Our target is a Rossmann-fold, NAD-binding oxidoreductase from Betaproteobacteria, or possibly one domain of it.

Here is its sequence: MHRLRLAVVGLGEAGRAHAERLRDHDDCVLAAVCDPVPGAIERVAGYGVPRFHRLAELLDALRPDGVILAMPAASQVEAAL

We start from this 72-residue minibinder: SEVEELLARAGSLFARVEDGHVVFEAPLPDGRIIFELERDADGRIRPRKAPPAARSRGARAFERVWRDIIAP

Predicted complex (target, then binder):
């Protein structure tokens, strides 16, 4: 069985919904979360996964299979390329 | 930016790595759009249409995640 390691960038309402669905899905695991805003990242401290403020740091540390972008992330994506 | 415009229409983008490059997928009302980002000569990041078929390992798992989570 192949399970995708997925990260979520942006932990507003939409991003948290994605993260919670990932945690419940058999084909994937929530590998990490990322949000540049400290308040947003602290709201998800209970998820029990690594938390990052910058996407580039997340990608260096974990190399997930995919990332869900649930916020305006152009500068974060640019920095990671 | 074009990425921000796609997010406003779709709510989310999915980015995955395929054969050493990043492929983005967005669920839009009229269907899934698949694209890559490339840096042009000016240093700007712009989207470029990408092939519709993914051939990476776990492609079936990816399609189930897409169906169930990204664009249910």
């Amino acid at each position: 069985m192949h399970r995708l390691r997925l990260a979520v960038v942006g932990l507003g309402e939409a991003g948290r919904a994605h993260a919670e669905r990932l945690r419940d899905h058999d084909d994937c695991v929530l590998a990490a979360v990322c949000d540049p805003v400290p308040g947003a990242i602290e709201r998800v401290a209970g998820y029990g996964v690594p938390r990052f403020h910058r996407l580039a740091e997340l990608l260096d540390a974990l190399r997930p299979d995919g990332v869900i972008l649930a916020m305006p992330a152009a500068s974060q994506v640019e920095a990671a390329l | 930016s074009e990425v921000e415009e796609l997010l406003a229409r779709a709510g989310s983008l999915f980015a995955r790595v395929e054969d050493g490059h990043v492929v983005f997928e967005a669920p839009l009302p009229d269907g899934r759009i698949i694209f890559e980002l490339e840096r042009d000569a000016d240093g700007r990041i712009r989207p470029r249409k990408a092939p519709p078929a993914a051939r990476s390992r776990g492609a079936r798992a990816f399609e189930r995640v897409w169906r169930d989570i990204i664009a249910p």

The site centres on the target strand running from G66 to L69, which pairs with the binder's first strand. On one side, the binder's second helix covers target L4, L6 and the stretch from R21 to C28. On the other, its first helix and sheet meet the target between M71 and L81.

All the structures and binding changes we will see are computed predictions, with no experiment behind them. Every swap is in the binder, and each mutant is built on, and compared with, the best design so far.

## Positions 39 and 69

We begin with R39→V and I69→R, and predicted affinity falls steeply. Binder R39 only grazes target E78, whereas I69, on the second helix, rests against target R21, L22 and H25. The mutant has no reliable pose. A positive charge beside target R21 could be the trouble, but we cannot separate the two swaps.

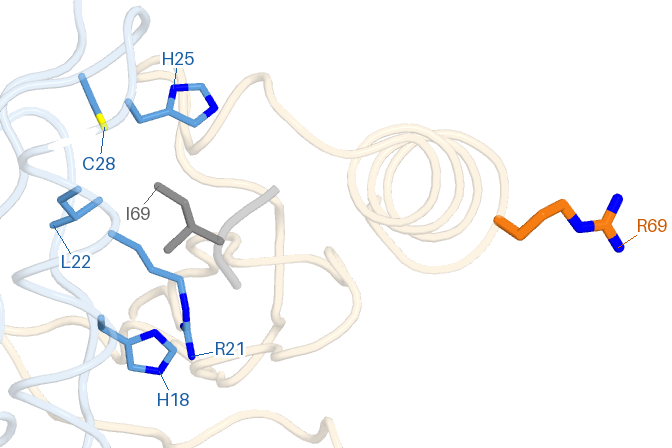
I69→R laid onto the earlier pose near target R21, L22 and H25, with the old side chain gray, the new one orange and target residues blue. Only one of the repeated predictions is pictured each time, with dashes for its possible hydrogen bonds; a bond that most other predictions lack is treated as absent in the text.

## Position 15

A15→P is predicted to be severely damaging. On the binder's first strand, A15 makes a backbone hydrogen bond with target V67. Proline has no amide hydrogen to donate and fits poorly in a strand, so it probably disrupts the pairing, and no dependable pose emerges.

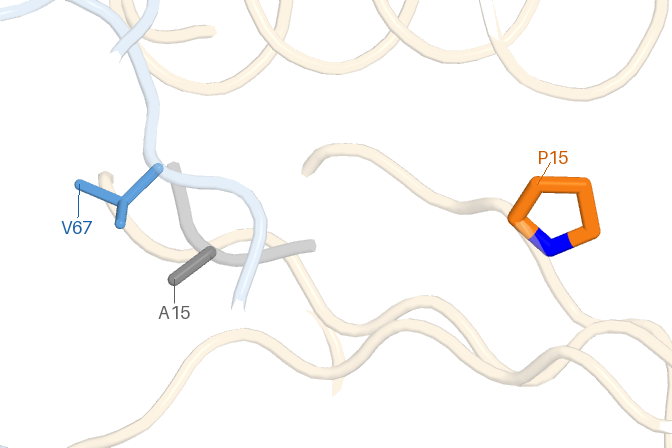
A15→P laid onto the earlier pose, with target V67.

## Position 57

R57→L, on the second helix, is predicted to impair binding. The arginine scarcely reaches target H2, yet with leucine the binder cannot be placed with confidence. So faint a contact does not explain the result.

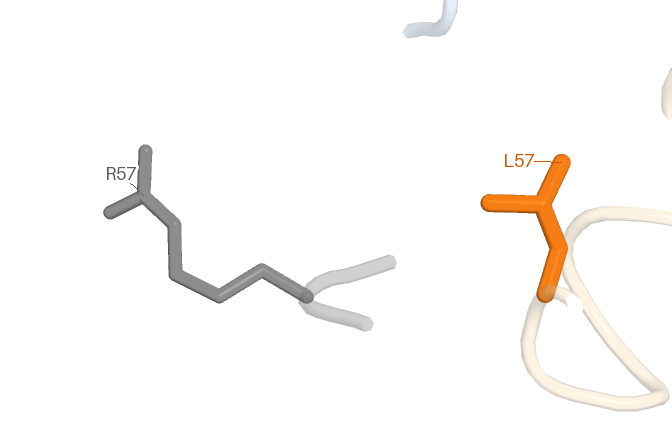
R57→L laid onto the earlier pose, with no target residue close enough to draw.

## Positions 15 and 45

Combining A15→I with I45→D is predicted to be deleterious. Isoleucine at 15 keeps the backbone bond to target V67. On the fourth strand, binder I45 lies against target E78 and L81, while aspartate only brushes L81. Trading a hydrophobic contact for an acid near E78 is a plausible cause, though neither swap is tested alone.

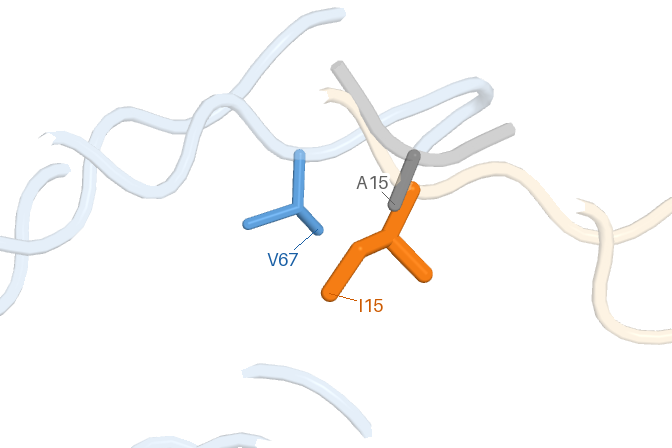
A15→I beside target V67.

## Positions 13 and 15

With L13→F and A15→E, predicted affinity drops sharply. Both sit on the pairing strand, where binder L13 touches target L69 and bonds to its backbone, and A15 bonds to target V67. The mutant's pose is uncertain, so we can only suspect that added bulk or charge upsets the pairing.

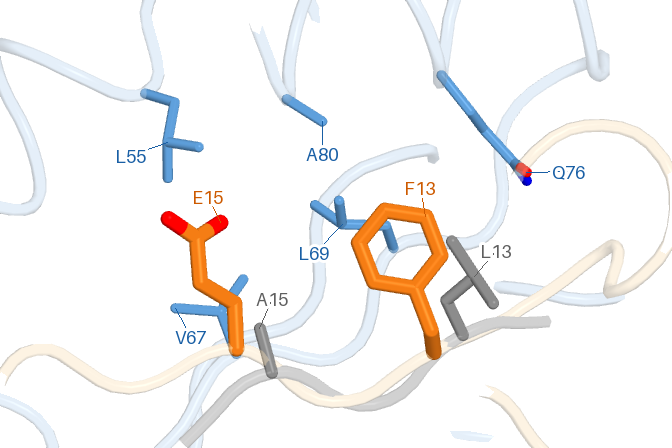
L13→F and A15→E, with target L55, V67 and L69.

## Position 7

L7→R is predicted to weaken binding. From the first helix, the leucine leans on target M71 and P72, and arginine leaves us without a trustworthy pose. These nonpolar partners probably offer little to compensate a charged group.

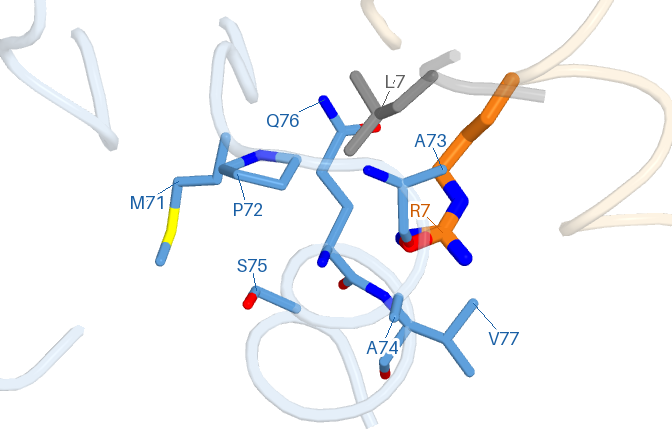
L7→R beside the target stretch from M71 to V77.

## Positions 7 and 61

Predicted affinity also falls with L7→A and A61→P. Alanine at 7 loses steady contact with the target, apparently too short to reach M71 and P72. Proline at 61 hardly touches target L4, which A61 rests on, and may distort the second helix; binder R64 also stops packing against target D27. Either swap could be responsible.

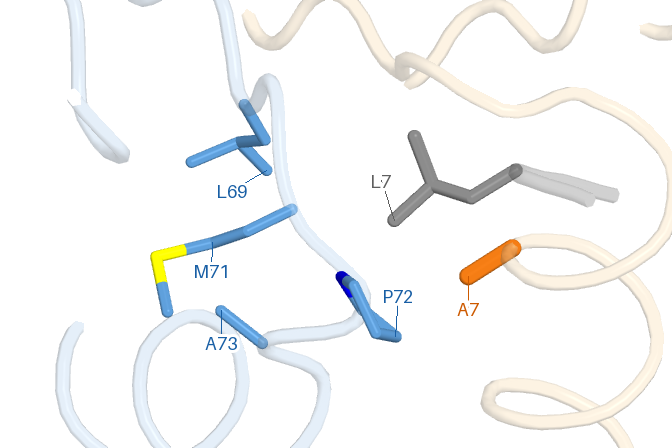
L7→A, with target L69, M71, P72 and A73.

## Positions 37 and 39

The third-strand pair L37→F and R39→M is predicted to impair binding. Binder L37 contacts target L81, and R39 lies just within reach of target E78. Without a reliable pose for the mutant, we cannot tell whether the larger ring or the lost charge matters.

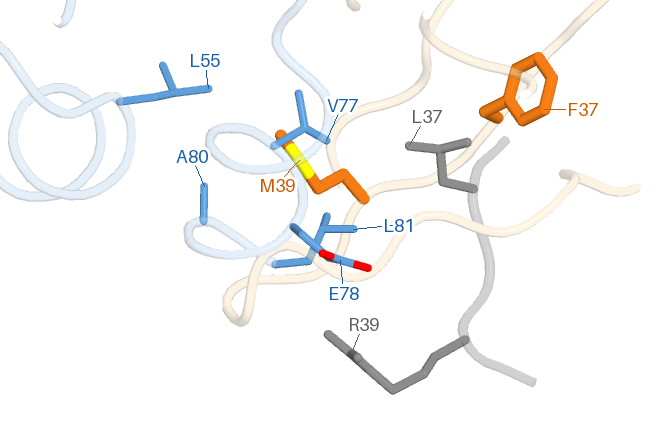
L37→F and R39→M laid onto the earlier pose, with target V77, E78 and L81.

## Positions 4 and 7

E4→H together with L7→F is predicted to improve binding. Where binder E4 only skims target P72 and A74, histidine settles on A74 and hydrogen-bonds to target S75. Phenylalanine at 7 shifts from leucine's partners, target M71 and P72, to target L69, A73, A74 and V77. A broad ring seems to suit this nonpolar patch, although the swaps share the credit. We carry both forward.

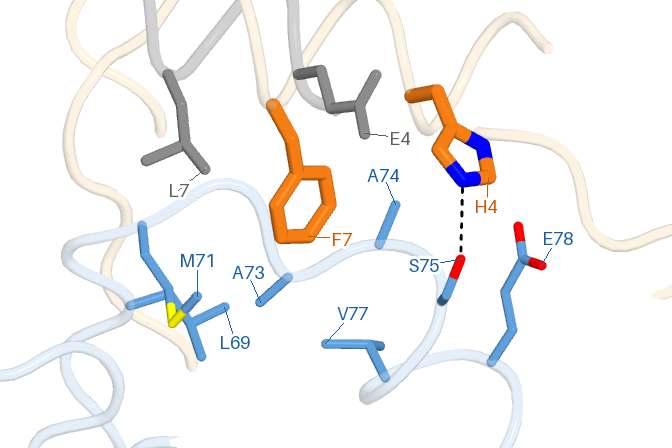
E4→H and L7→F, with target L69, A73, A74, S75 and V77.

## Positions 13 and 61

L13→F with A61→E is predicted to be damaging. Phenylalanine preserves both the packing and the backbone bond with target L69. Glutamate at 61 still touches target L4, but brings its negative charge close to target D27, and binder I69 loses a backbone hydrogen bond to target H18. Repulsion may contribute, though this pair does not isolate it.

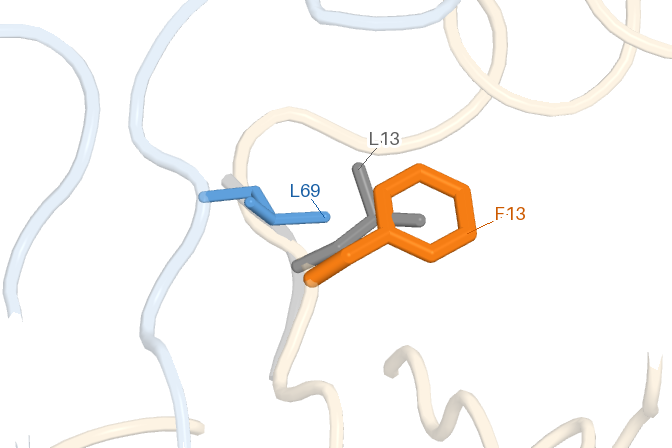
L13→F beside target L69.

## Positions 3 and 58

Next come V3→L and G58→R, and predicted affinity rises. On the first helix, the longer leucine keeps valine's contact with target A74 and adds V77. On the second, glycine has no steady partner, while arginine lies against target D65 and forms a salt bridge with it. Binder F7 also picks up target M71 and P72. Either swap could help, and both join the best design so far.

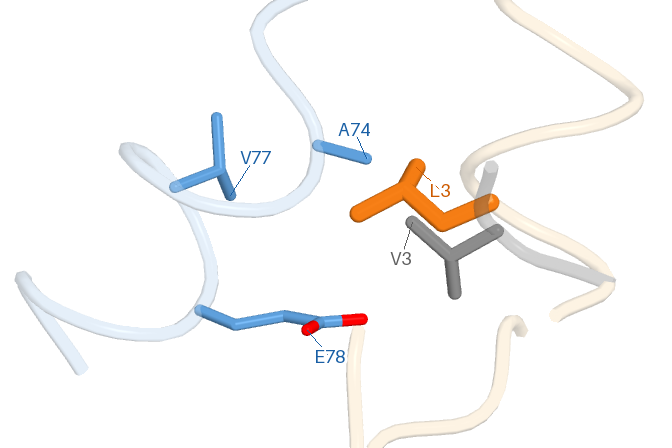
V3→L, with target A74, V77 and E78.

## Position 61

A61→L on its own is predicted to weaken binding greatly. Leucine touches the same target residues as alanine, L4 and D27, but binder V65 loses target L6. New hydrogen bonds, from binder R39 to target L81 and binder I69 to target R21, do not make up for it. The space probably suits a small residue, with a larger one nudging the helix out of place.

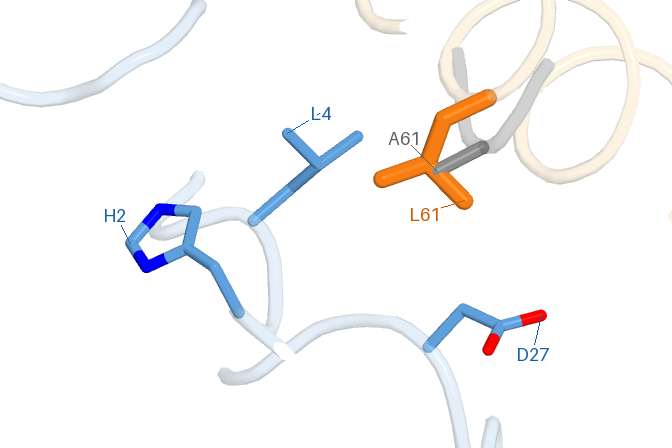
A61→L, with target H2, L4 and D27.

## Positions 3 and 14

Pairing L3→Y with F14→L is predicted to be deleterious. Tyrosine keeps target V77 but gives up A74, which binder H4 also loses. On the pairing strand, F14 spans target L6, G66, V67 and I68, whereas leucine only grazes the last two. Despite some new contacts elsewhere, the missing ring likely leaves a gap, though the tyrosine may cost something too.

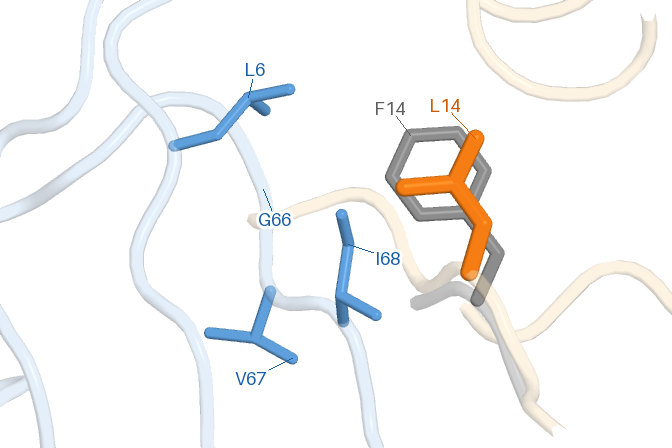
F14→L, with target L6, G66, V67 and I68.

## Position 68

D68→E is predicted to be neutral. Both acids, on the second helix, lie against target H25 and hydrogen-bond to it, so the extra length appears easy to accommodate. Binder F7 loses target M71 with no evident net cost. We keep the aspartate.

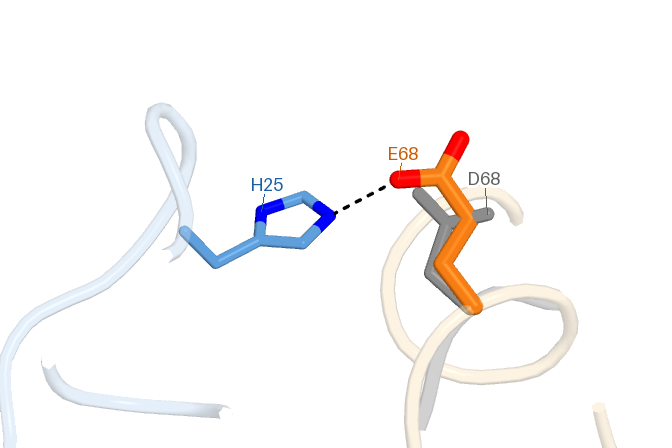
D68→E beside target H25.

## Positions 45 and 58

For the conservative pair I45→V and R58→K, predicted affinity falls. Valine still contacts target E78 and L81, and lysine retains the salt bridge to target D65 while adding a contact with target L4. The contacts offer no clear explanation for the decline.

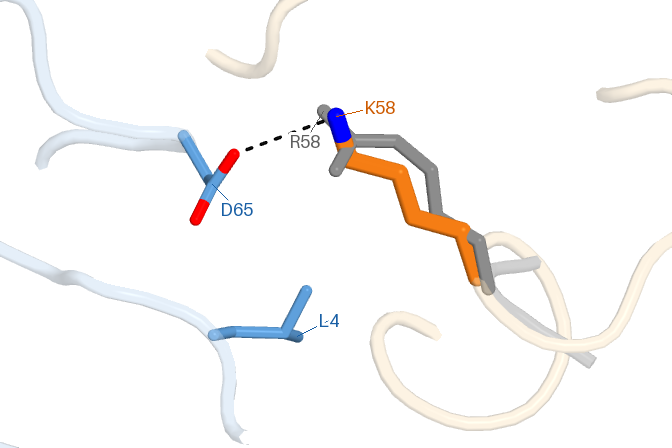
R58→K, with target L4 and D65.

## Positions 15 and 68

A15→F plus D68→Q is predicted to be highly damaging. Phenylalanine keeps the backbone bond to target V67 and adds packing with target L55, L59 and V67. Glutamine still hydrogen-bonds to target H25 but no longer rests against it. Meanwhile binder F14, F24 and A61 lose target L6, L69 and D27, respectively. The ring may gain its contacts by displacing others, though the lost charge at 68 could also matter.

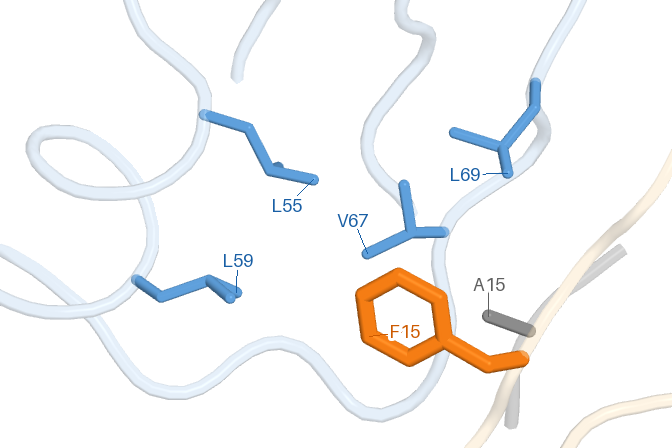
A15→F, with target L55, L59, V67 and L69.

## Positions 4 and 61

With H4→A and A61→L, predicted affinity plunges. Alanine at 4 gives up the hydrogen bond to target S75 and scarcely meets target A74. Leucine at 61 keeps target L4 and D27, but binder V65 again loses target L6, and R58 stops packing on target D65. Since A61→L alone brings a large predicted loss, we learn little about the histidine's worth.

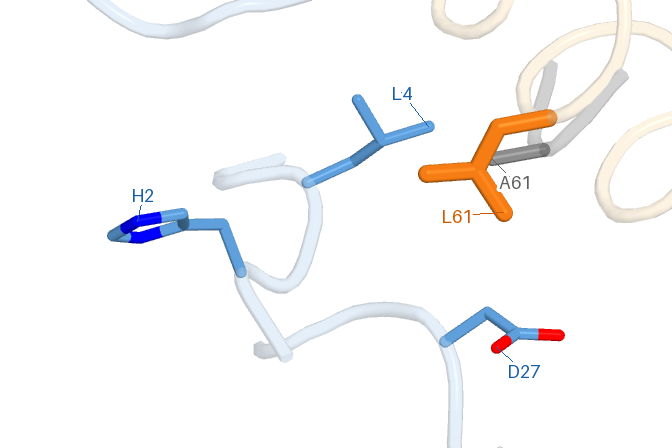
A61→L, with target H2, L4 and D27.

## Position 69

I69→V is predicted to strengthen binding greatly. Isoleucine lies against target H18, R21, L22 and H25. Valine keeps the packing on the last three and makes backbone hydrogen bonds to H18 and R21. Elsewhere, binder S12 gains target H18 and binder V22 gains target V77 and L81, while the first helix sheds some contacts. Removing one carbon may let the second helix seat more snugly. We keep this swap.

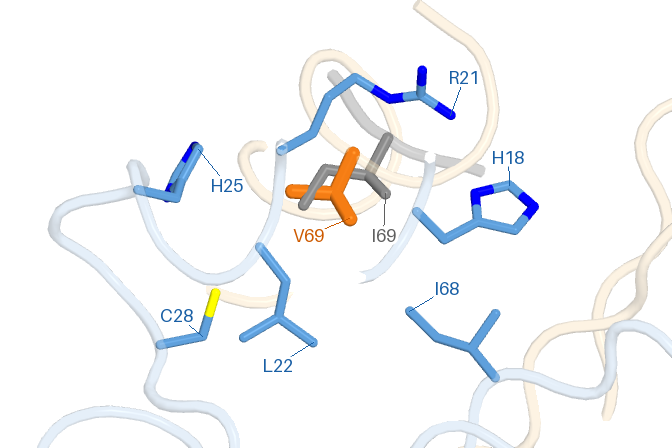
I69→V, with target H18, R21, L22 and H25.

## What this target wants

That mutant is our best overall. It carries V3→L, E4→H, L7→F, G58→R and I69→V, has a confidently modelled interface, and is predicted to bind far more strongly than the starting design.

Here is the final sequence: SELHELFARAGSLFARVEDGHVVFEAPLPDGRIIFELERDADGRIRPRKAPPAARSRRARAFERVWRDVIAP

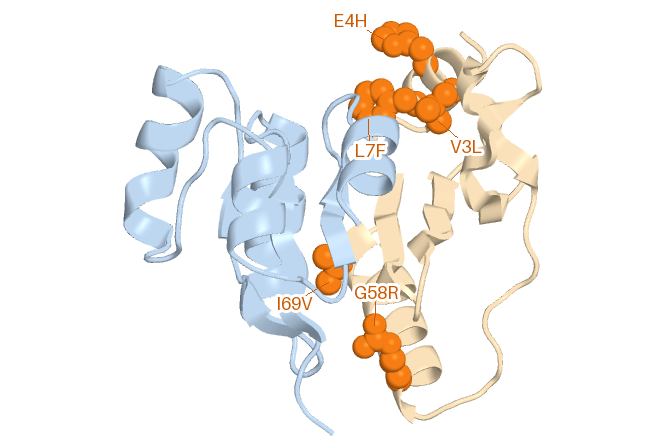
The final complex, with the target pale blue, the binder pale orange and the side chains that differ from the start as orange spheres.

The predictions favor an intact pairing strand, with binder L13, A15 and V17 making backbone bonds to target L69, V67 and D65, and the ring of F14 reaching target L6 and I68. Proline at 15 is strongly disfavored, and no mutant with a larger residue there fares well, though those all carry a second swap.

Against the target stretch from A70 to L81, they favor hydrophobic side chains: binder L3 and F7, supported by V22, F24 and L37. Arginine at 7 is one to avoid. Histidine at 4 arrives with a predicted gain, but has no steady contact in the final complex.

Along the second helix, they favor compact nonpolar residues at the tight spots, with alanine at 61 against target L4 and valine at 69 against target L22. Around these they favor retaining R57 and matching the target's polar groups: binder R58 with target D65, binder R64 with target D27, and either acid at 68 with target H25. Above all, they warn against extra bulk at 61, even when a larger residue keeps the same partners.